Editing an antibody Fv against a DUF3718 protein

The target is a DUF3718 domain-containing protein from Gammaproteobacteria: MKFFASILASFLVVMTLSYSPAVKSADVGALLAGICDNVAADNKGRFRKKLKEAGVKLRDIYDGISCGGQNLVRHAIKTGSAKTGAYIVKRMPASHFAGSGDAEWATGNGFADSPIVTAIAER

The starting Fv, with each chain numbered sequentially: VH: QITLKESGPTLVKPTQTLTLTCTFSGFSLSRKNMGASWIRQPPGKALEWLASIKNNNDKYNNPSLKSRLTVTKDTSKNQVVLTMTNMDPVDTATYYCARVLIFSSDFQFINIWGQGTLVTVSS VL: DIQMTQSPSSLSTSVGDRVTITCRASQDINQLLAWYQQKPGKAPKLLIYAASFLQSGVASRFSGSGSGTDFTFTISSLQPEDVATYFCQQSRSYPWTFGQGTKLEIK

In silico complex, binder last:
Amino acid sequence: MKFFASILASFLVVMTLSYSPAVKSADVGALLAGICDNVAADNKGRFRKKLKEAGVKLRDIYDGISCGGQNLVRHAIKTGSAKTGAYIVKRMPASHFAGSGDAEWATGNGFADSPIVTAIAER
Amino acid sequence: QITLKESGPTLVKPTQTLTLTCTFSGFSLSRKNMGASWIRQPPGKALEWLASIKNNNDKYNNPSLKSRLTVTKDTSKNQVVLTMTNMDPVDTATYYCARVLIFSSDFQFINIWGQGTLVTVSS
Amino acid sequence: DIQMTQSPSSLSTSVGDRVTITCRASQDINQLLAWYQQKPGKAPKLLIYAASFLQSGVASRFSGSGSGTDFTFTISSLQPEDVATYFCQQSRSYPWTFGQGTKLEIK
């Protein structure tokens, strides 16, 4: 009973002390935000590091990751992240992009000149 | 593109065993970081998680039903199977299979649902 | 078991209105909450995962926020196609549990 009330009253102070597993939950938010932010910053090295730290392969979790409602390759196209976008295209199976609509989406949204669109087409 | 389809009997008598099969199309159950879950929804009621199976064959059953549930997978057929013993009219529900993306033991979520199959349990 | 309590249970409002649905967990689930949309006779569709991450292909008018025990789902401007039941679901611990749902209708 009193335990519940104390938690609510101590937003900043208690969060780090009461929950050893809270480090894991902060890792979830930081992982997803880190993926999206490092793609947007065209930071291939940090993007790869985030995946490695999570112990996941891009092709295994790609269709479950989104950034602002966009899949990763569209996020990279939208942010002009040519290096990281090309890496994403290379790491996914060629069959992934057949029928995905990503190149068509890019063209329809004003990104026809993106090097990432070229990378998709060259697969 | 990725779809899940439940198949099996739609009418079962009390005390019988229900066997449902979920067939996955557009991706392989042998891929790492993947799992499957079974969820049911009685007419007009909340969803209830039944069981999950991970790629590594770890299995989890709802404790309220655990002695009645068996979940297995056949990666060569791209299928997950639910068996539920001793069916009763209260088990009448729409049964769904779902794909689970697994980032870690502490971070996973259902991202795709099958269409569902209504199973009626009556004399 | 972690209980998920949704509010309101039903809501009737007008096209263009802002819709807010809340979900409360009986224990800290961090950000391990998903929001689903279910139209009559259809399977649930994932809208938001990890409390605030919009699933690919989902309209930008949908959003989610929260961490710990209190979570909010928002439709910024209700559209006719948003008539559905919405539920939250926690994946912090087994058994995974769902809110009872919020039935959303248009006046």

Every structure and effect described here comes from a computer prediction of the interface, not from measurement.

What does arginine in place of heavy Asn33 do to the starting design? It is predicted to boost binding. In CDR-H1, the asparagine rests against target Val56 and Asp60. Arginine keeps both contacts, reaches target Ile61 and hydrogen bonds to the backbone of target Gly55, while heavy Arg31 moves its salt bridge from target Asp60 to Asp63. A longer, positive side chain probably suits this acidic stretch. The variant becomes the current lead.

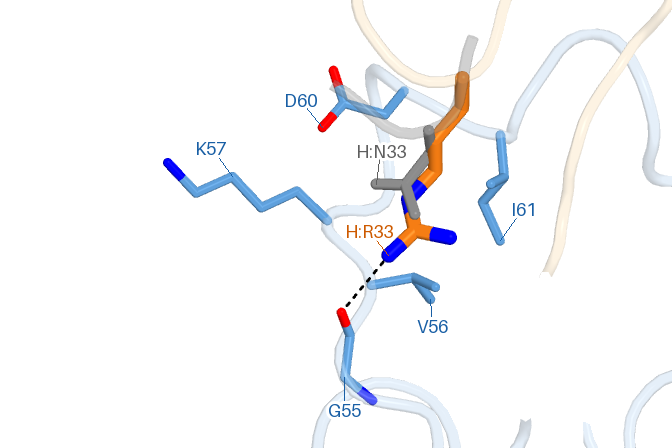
Arginine (orange) in place of heavy Asn33 (gray), with target Gly55, Val56, Asp60 and Ile61 in blue. These views use one predicted model apiece and draw its polar contacts as dashes; some don't hold up in repeat predictions, and the text doesn't count them.

How about lysine in place of heavy Arg31, glutamate in place of heavy Arg99 and tyrosine in place of light Phe53? Together they are predicted to diminish binding greatly. Both arginines form salt bridges with target Asp63, so glutamate could turn attraction into repulsion. The variant cannot be placed reliably on the target, however, and its contacts are unknown.

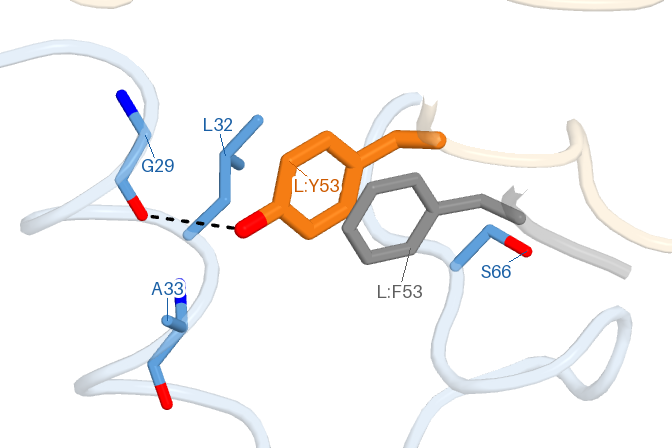
Tyrosine in place of light Phe53, with target Gly29, Leu32, Ala33 and Ser66.

What follows from proline in place of heavy Ser105, glutamate in place of heavy Phe107 and leucine in place of light Phe53? Predicted binding diminishes. In CDR-H3, heavy Phe107 covers target Val28 and Leu32; glutamate gives up that leucine and hydrogen bonds to the backbone of target Asp27 and Val28. Light Phe53 touches target Gly29, Leu32 and Ala33, but its replacement keeps only the glycine. Heavy position 105 has no stable contact either way. Lost hydrophobic packing may outweigh the new hydrogen bonds.

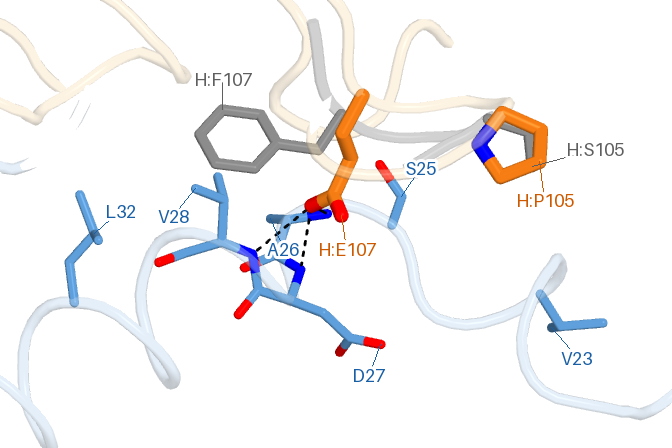
Glutamate in place of heavy Phe107 and proline in place of heavy Ser105, with target Asp27, Val28 and Leu32.

What if the trial puts glutamate in place of heavy Arg31, asparagine in place of heavy Arg33 and leucine in place of light Phe53? This is predicted to diminish binding sharply, and no dependable arrangement of the complex emerges. Removing two positive charges and adding a negative one near target Asp60 and Asp63 is a plausible cause, although the leucine may contribute.

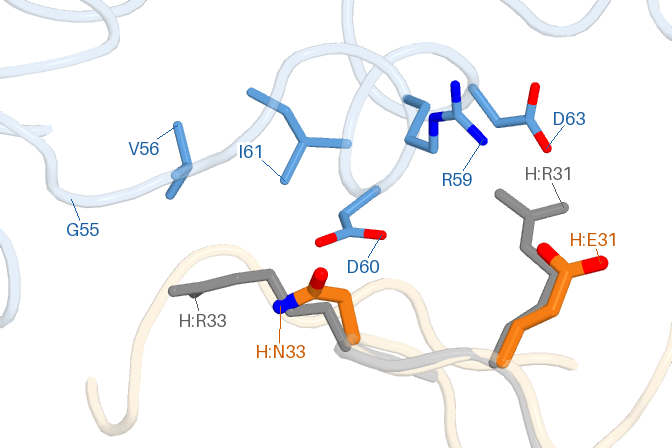
Asparagine in place of heavy Arg33 and glutamate in place of heavy Arg31, overlaid on the earlier pose near target Asp60 and Asp63.

How does tyrosine in place of light Phe53 fare alone? It is predicted to diminish binding. This CDR-L2 ring still lies against target Gly29 and Leu32, and now hydrogen bonds to the backbone of target Gly29 and Ala33. But it loses its packing against that alanine, heavy Phe103 leaves target Leu32, and light Tyr49 loses a hydrogen bond to target Ser66. Accommodating the hydroxyl may unsettle nearby contacts.

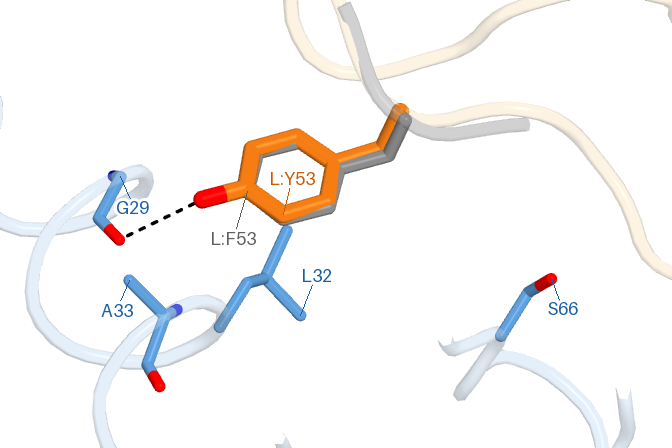
Tyrosine in place of light Phe53, beside target Gly29, Leu32, Ala33 and Ser66.

Does aspartate in place of heavy Asn57 change anything? Predicted binding stays about the same. Neither side chain at this CDR-H2 position makes a lasting contact with the target, and the edit is not kept.

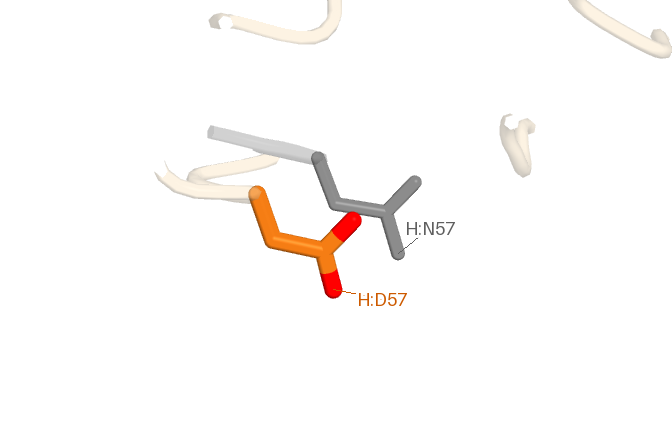
Aspartate in place of heavy Asn57, with no target residue near enough to draw.

What comes of histidine in place of heavy Arg99, methionine in place of heavy Phe103 and glycine in place of heavy Ser105? These CDR-H3 edits are predicted to diminish binding greatly, leaving the variant's placement uncertain. In the current lead, heavy Arg99 pairs with target Asp63, and heavy Phe103 sits among target Leu32, Ile61, Gly64 and Ile65. A mostly neutral histidine and a flexible methionine could weaken both anchors, while glycine could loosen the loop.

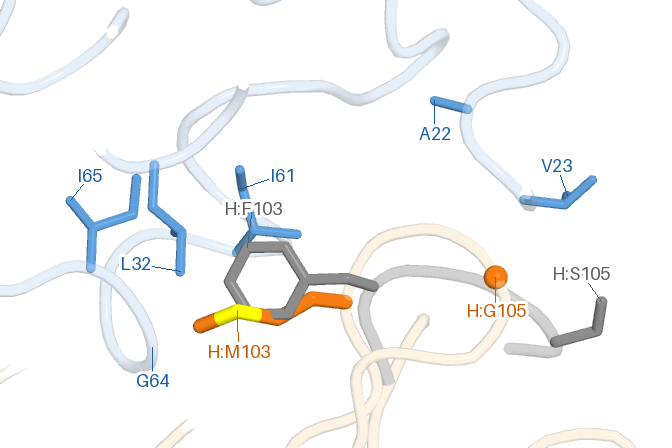
Methionine in place of heavy Phe103 and glycine in place of heavy Ser105, overlaid on the earlier pose near target Leu32, Ile61 and Ile65.

And isoleucine in place of heavy Ser104, with phenylalanine in place of light Gln31 and leucine in place of light Phe53? The combination is predicted to diminish binding. Isoleucine exchanges the serine's contact with target Val23 for target Val28 and Leu31. The new phenylalanine spreads over target Val23, Lys24, Ser25 and Val28, but lacks glutamine's hydrogen bond to the target Gly29 backbone. Meanwhile light Leu53 only grazes target Leu32, and heavy Phe107 leaves it. Added hydrophobic contacts apparently do not repay those lost.

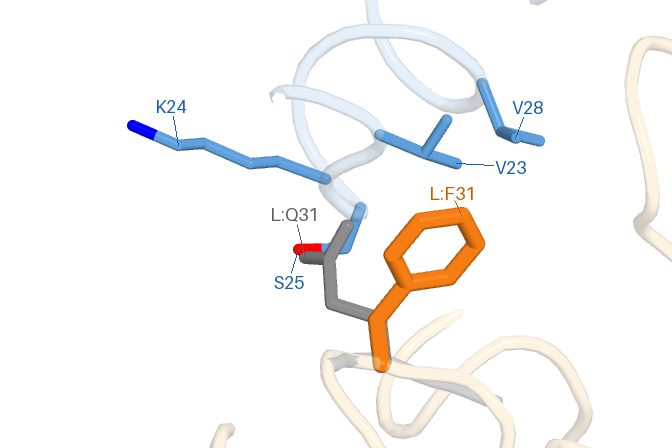
Phenylalanine in place of light Gln31, with the old binder overlaid on the new pose near target Val23, Lys24, Ser25 and Val28.

What happens when asparagine in place of heavy Arg33 accompanies phenylalanine in place of light Gln31 and leucine in place of light Phe53? Predicted binding diminishes steeply. There is no trustworthy structure to read, but the edits may weaken the heavy chain's hold near target Gly55 and the light chain's near target Gly29 at once.

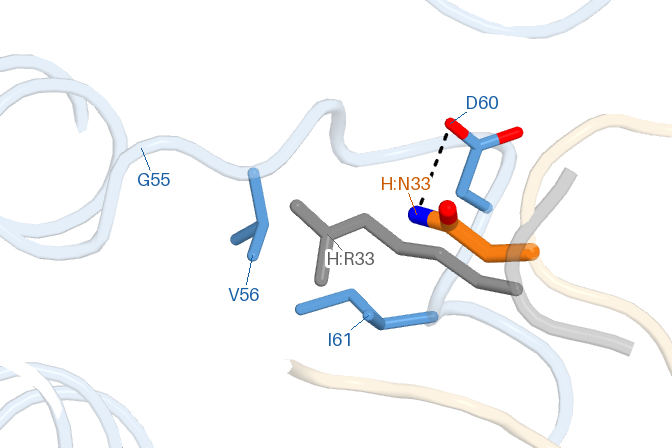
Asparagine in place of heavy Arg33, with target Gly55, Val56, Asp60 and Ile61.

What about asparagine in place of heavy Ser105? Predicted binding is essentially unchanged. Neither residue engages the target consistently, and losses elsewhere, including the hydrogen bond from light Asn30 to target Ser25, carry no evident cost. The current lead still has heavy Arg33 as its only edit.

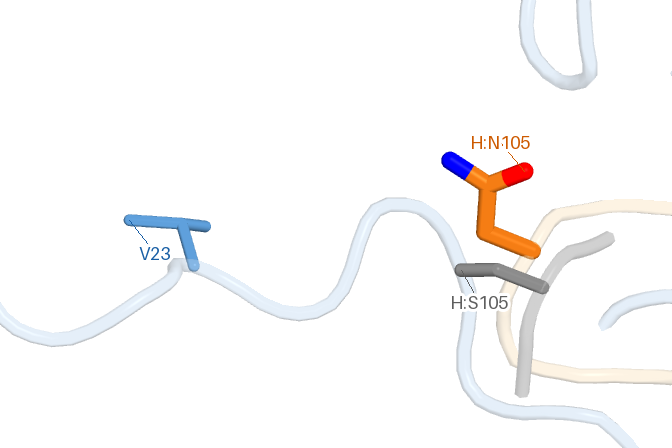
Asparagine in place of heavy Ser105, near target Val23.

How does the design respond to valine in place of heavy Met34, lysine in place of heavy Asp58 and aspartate in place of light Asn30? This trial is predicted to boost binding greatly. In CDR-L1, aspartate keeps the asparagine's hydrogen bond to target Ser25 and adds contact with target Ala26. The methionine only brushes target Asp60, valine has no stable contact, and heavy position 58 has none before or after. Elsewhere, heavy Asp106 gains packing against target Lys24, and heavy Phe107 against target Val23. These modest shifts do not explain so large a gain or single out an edit. All three pass into the current lead.

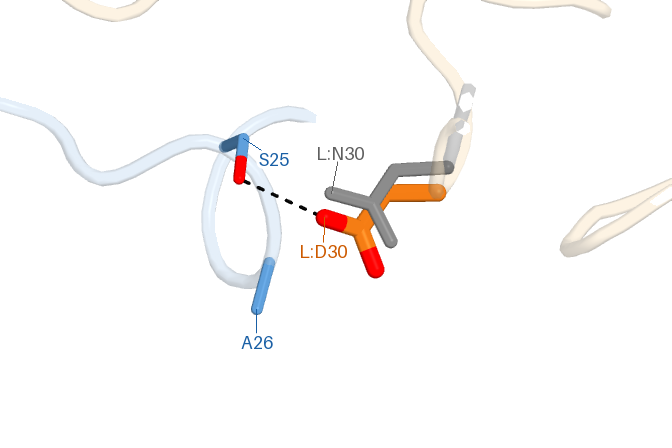
Aspartate in place of light Asn30, with target Ser25 and Ala26.

What is the effect of leucine in place of heavy Lys54, tryptophan in place of heavy Phe103 and alanine in place of light Ser93? They are predicted to boost binding. The phenylalanine touches target Ile61, Gly64 and Ile65. Tryptophan keeps both isoleucines and also reaches target Val23, Leu31, Leu32, Ile35, Ala54 and Val56, suggesting that its larger ring fills a hydrophobic pocket. The other two positions, in CDR-H2 and CDR-L3, make no lasting contact before or after. Tryptophan is a plausible explanation but is never tested alone, and the current lead takes all three edits.

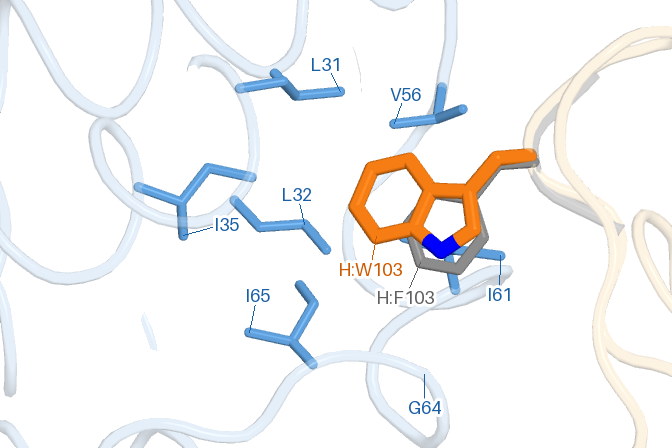
Tryptophan in place of heavy Phe103, among target Leu31, Leu32, Ile35, Val56, Ile61 and Ile65.

Where do asparagine in place of heavy Lys32, asparagine in place of heavy Arg33 and phenylalanine in place of light Gln31 take the design? They are predicted to diminish binding greatly. Heavy position 32 loses target Asp60, and heavy position 33 swaps its hydrogen bond from the backbone of target Gly55 to that of Asp60. Phenylalanine settles against target Ser25 and Val28, which glutamine only skims, but heavy Trp103 loses target Leu31, Ile35 and Ala54. Less positive charge and a poorer pocket fit may both matter.

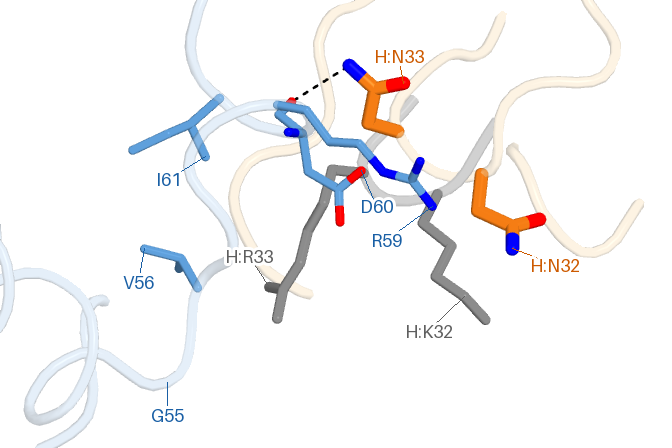
Asparagines in place of heavy Lys32 and Arg33, with target Gly55, Val56 and Asp60.

What does phenylalanine in place of light Leu32 do? This single CDR-L1 edit is predicted to diminish binding sharply. Leucine touches target Ser25 and Val28, whereas the ring keeps only the serine. Heavy Arg33 also loses its bond to target Gly55, and heavy Trp103 loses target Ile35 and Ala54. The extra bulk may shift how the whole target sits.

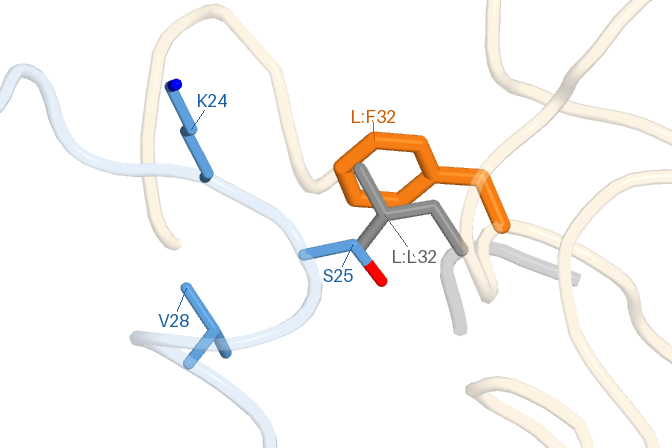
Phenylalanine in place of light Leu32, with target Lys24, Ser25 and Val28.

How do asparagine in place of heavy Lys32, glutamate in place of heavy Phe107 and phenylalanine in place of light Gln31 work together? Predicted binding diminishes greatly, and the new contacts are too uncertain to describe. In the current lead, heavy Lys32 touches target Asp60 and heavy Phe107 covers target Val23, Val28 and Leu32, a nonpolar patch that probably suits a carboxylate poorly.

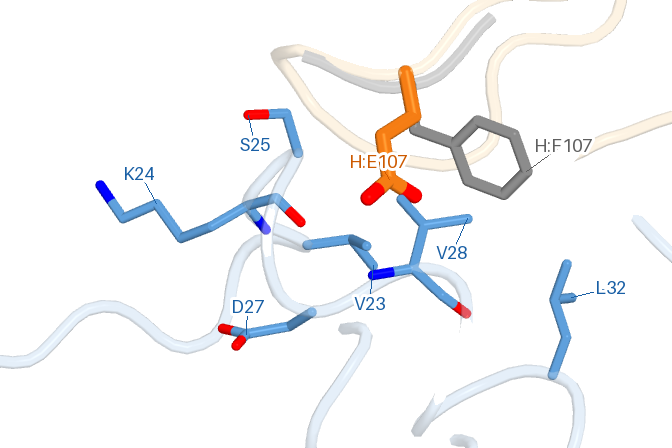
Glutamate in place of heavy Phe107, overlaid on the earlier pose near target Val23, Val28 and Leu32.

What happens with alanine in place of light Tyr49? It is predicted to diminish binding greatly. This framework tyrosine leans on target Leu32 and hydrogen bonds to the target Gly64 backbone and to both the backbone and side chain of target Ser66. Alanine does none of this, and heavy Trp103 loses target Ile35, Ala54 and Val56, suggesting that the tyrosine also helps position the target.

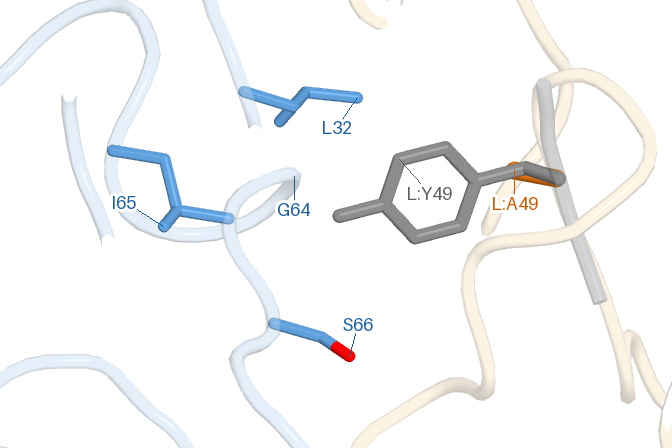
Alanine in place of light Tyr49, with target Leu32, Gly64, Ile65 and Ser66.

The best design overall carries heavy Arg33, Val34, Leu54, Lys58 and Trp103 with light Asp30 and Ala93, and is predicted to bind far better than the start: VH: QITLKESGPTLVKPTQTLTLTCTFSGFSLSRKRVGASWIRQPPGKALEWLASILNNNKKYNNPSLKSRLTVTKDTSKNQVVLTMTNMDPVDTATYYCARVLIWSSDFQFINIWGQGTLVTVSS VL: DIQMTQSPSSLSTSVGDRVTITCRASQDIDQLLAWYQQKPGKAPKLLIYAASFLQSGVASRFSGSGSGTDFTFTISSLQPEDVATYFCQQSRAYPWTFGQGTKLEIK

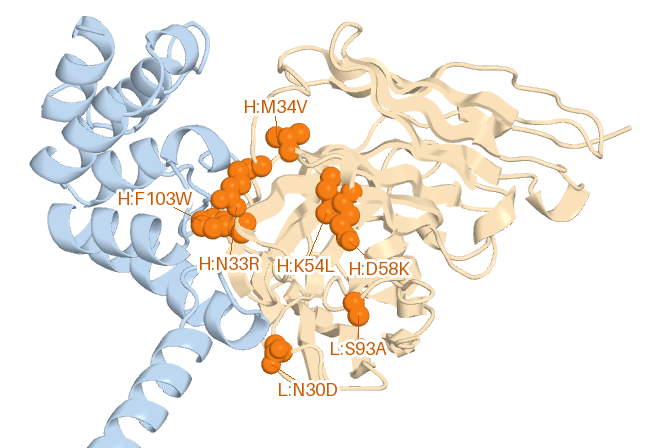
The final complex, with the target pale blue, the binder pale orange and the changed side chains as orange spheres.

The predictions favor a large aromatic at heavy 103 in the target's hydrophobic pocket, with heavy Phe107 covering target Val23, Val28 and Leu32. They also favor positive side chains at heavy 31, 32, 33 and 99, facing target Asp60 and Asp63. Of these preferences, only arginine at heavy 33 is tested alone.

On the light chain, they favor tyrosine at 49 for its ring and hydrogen bonds, phenylalanine over tyrosine at 53, and leucine over phenylalanine at 32. Aspartate at light 30, bonded to target Ser25, belongs to a favored combination. The modelled results argue against acidic residues facing the target's aspartates, charge on its nonpolar patch, and phenylalanine at light 31, though each appears only alongside other edits. They also warn against adding bulk or hydrogen bonds at the expense of the packing around heavy 103.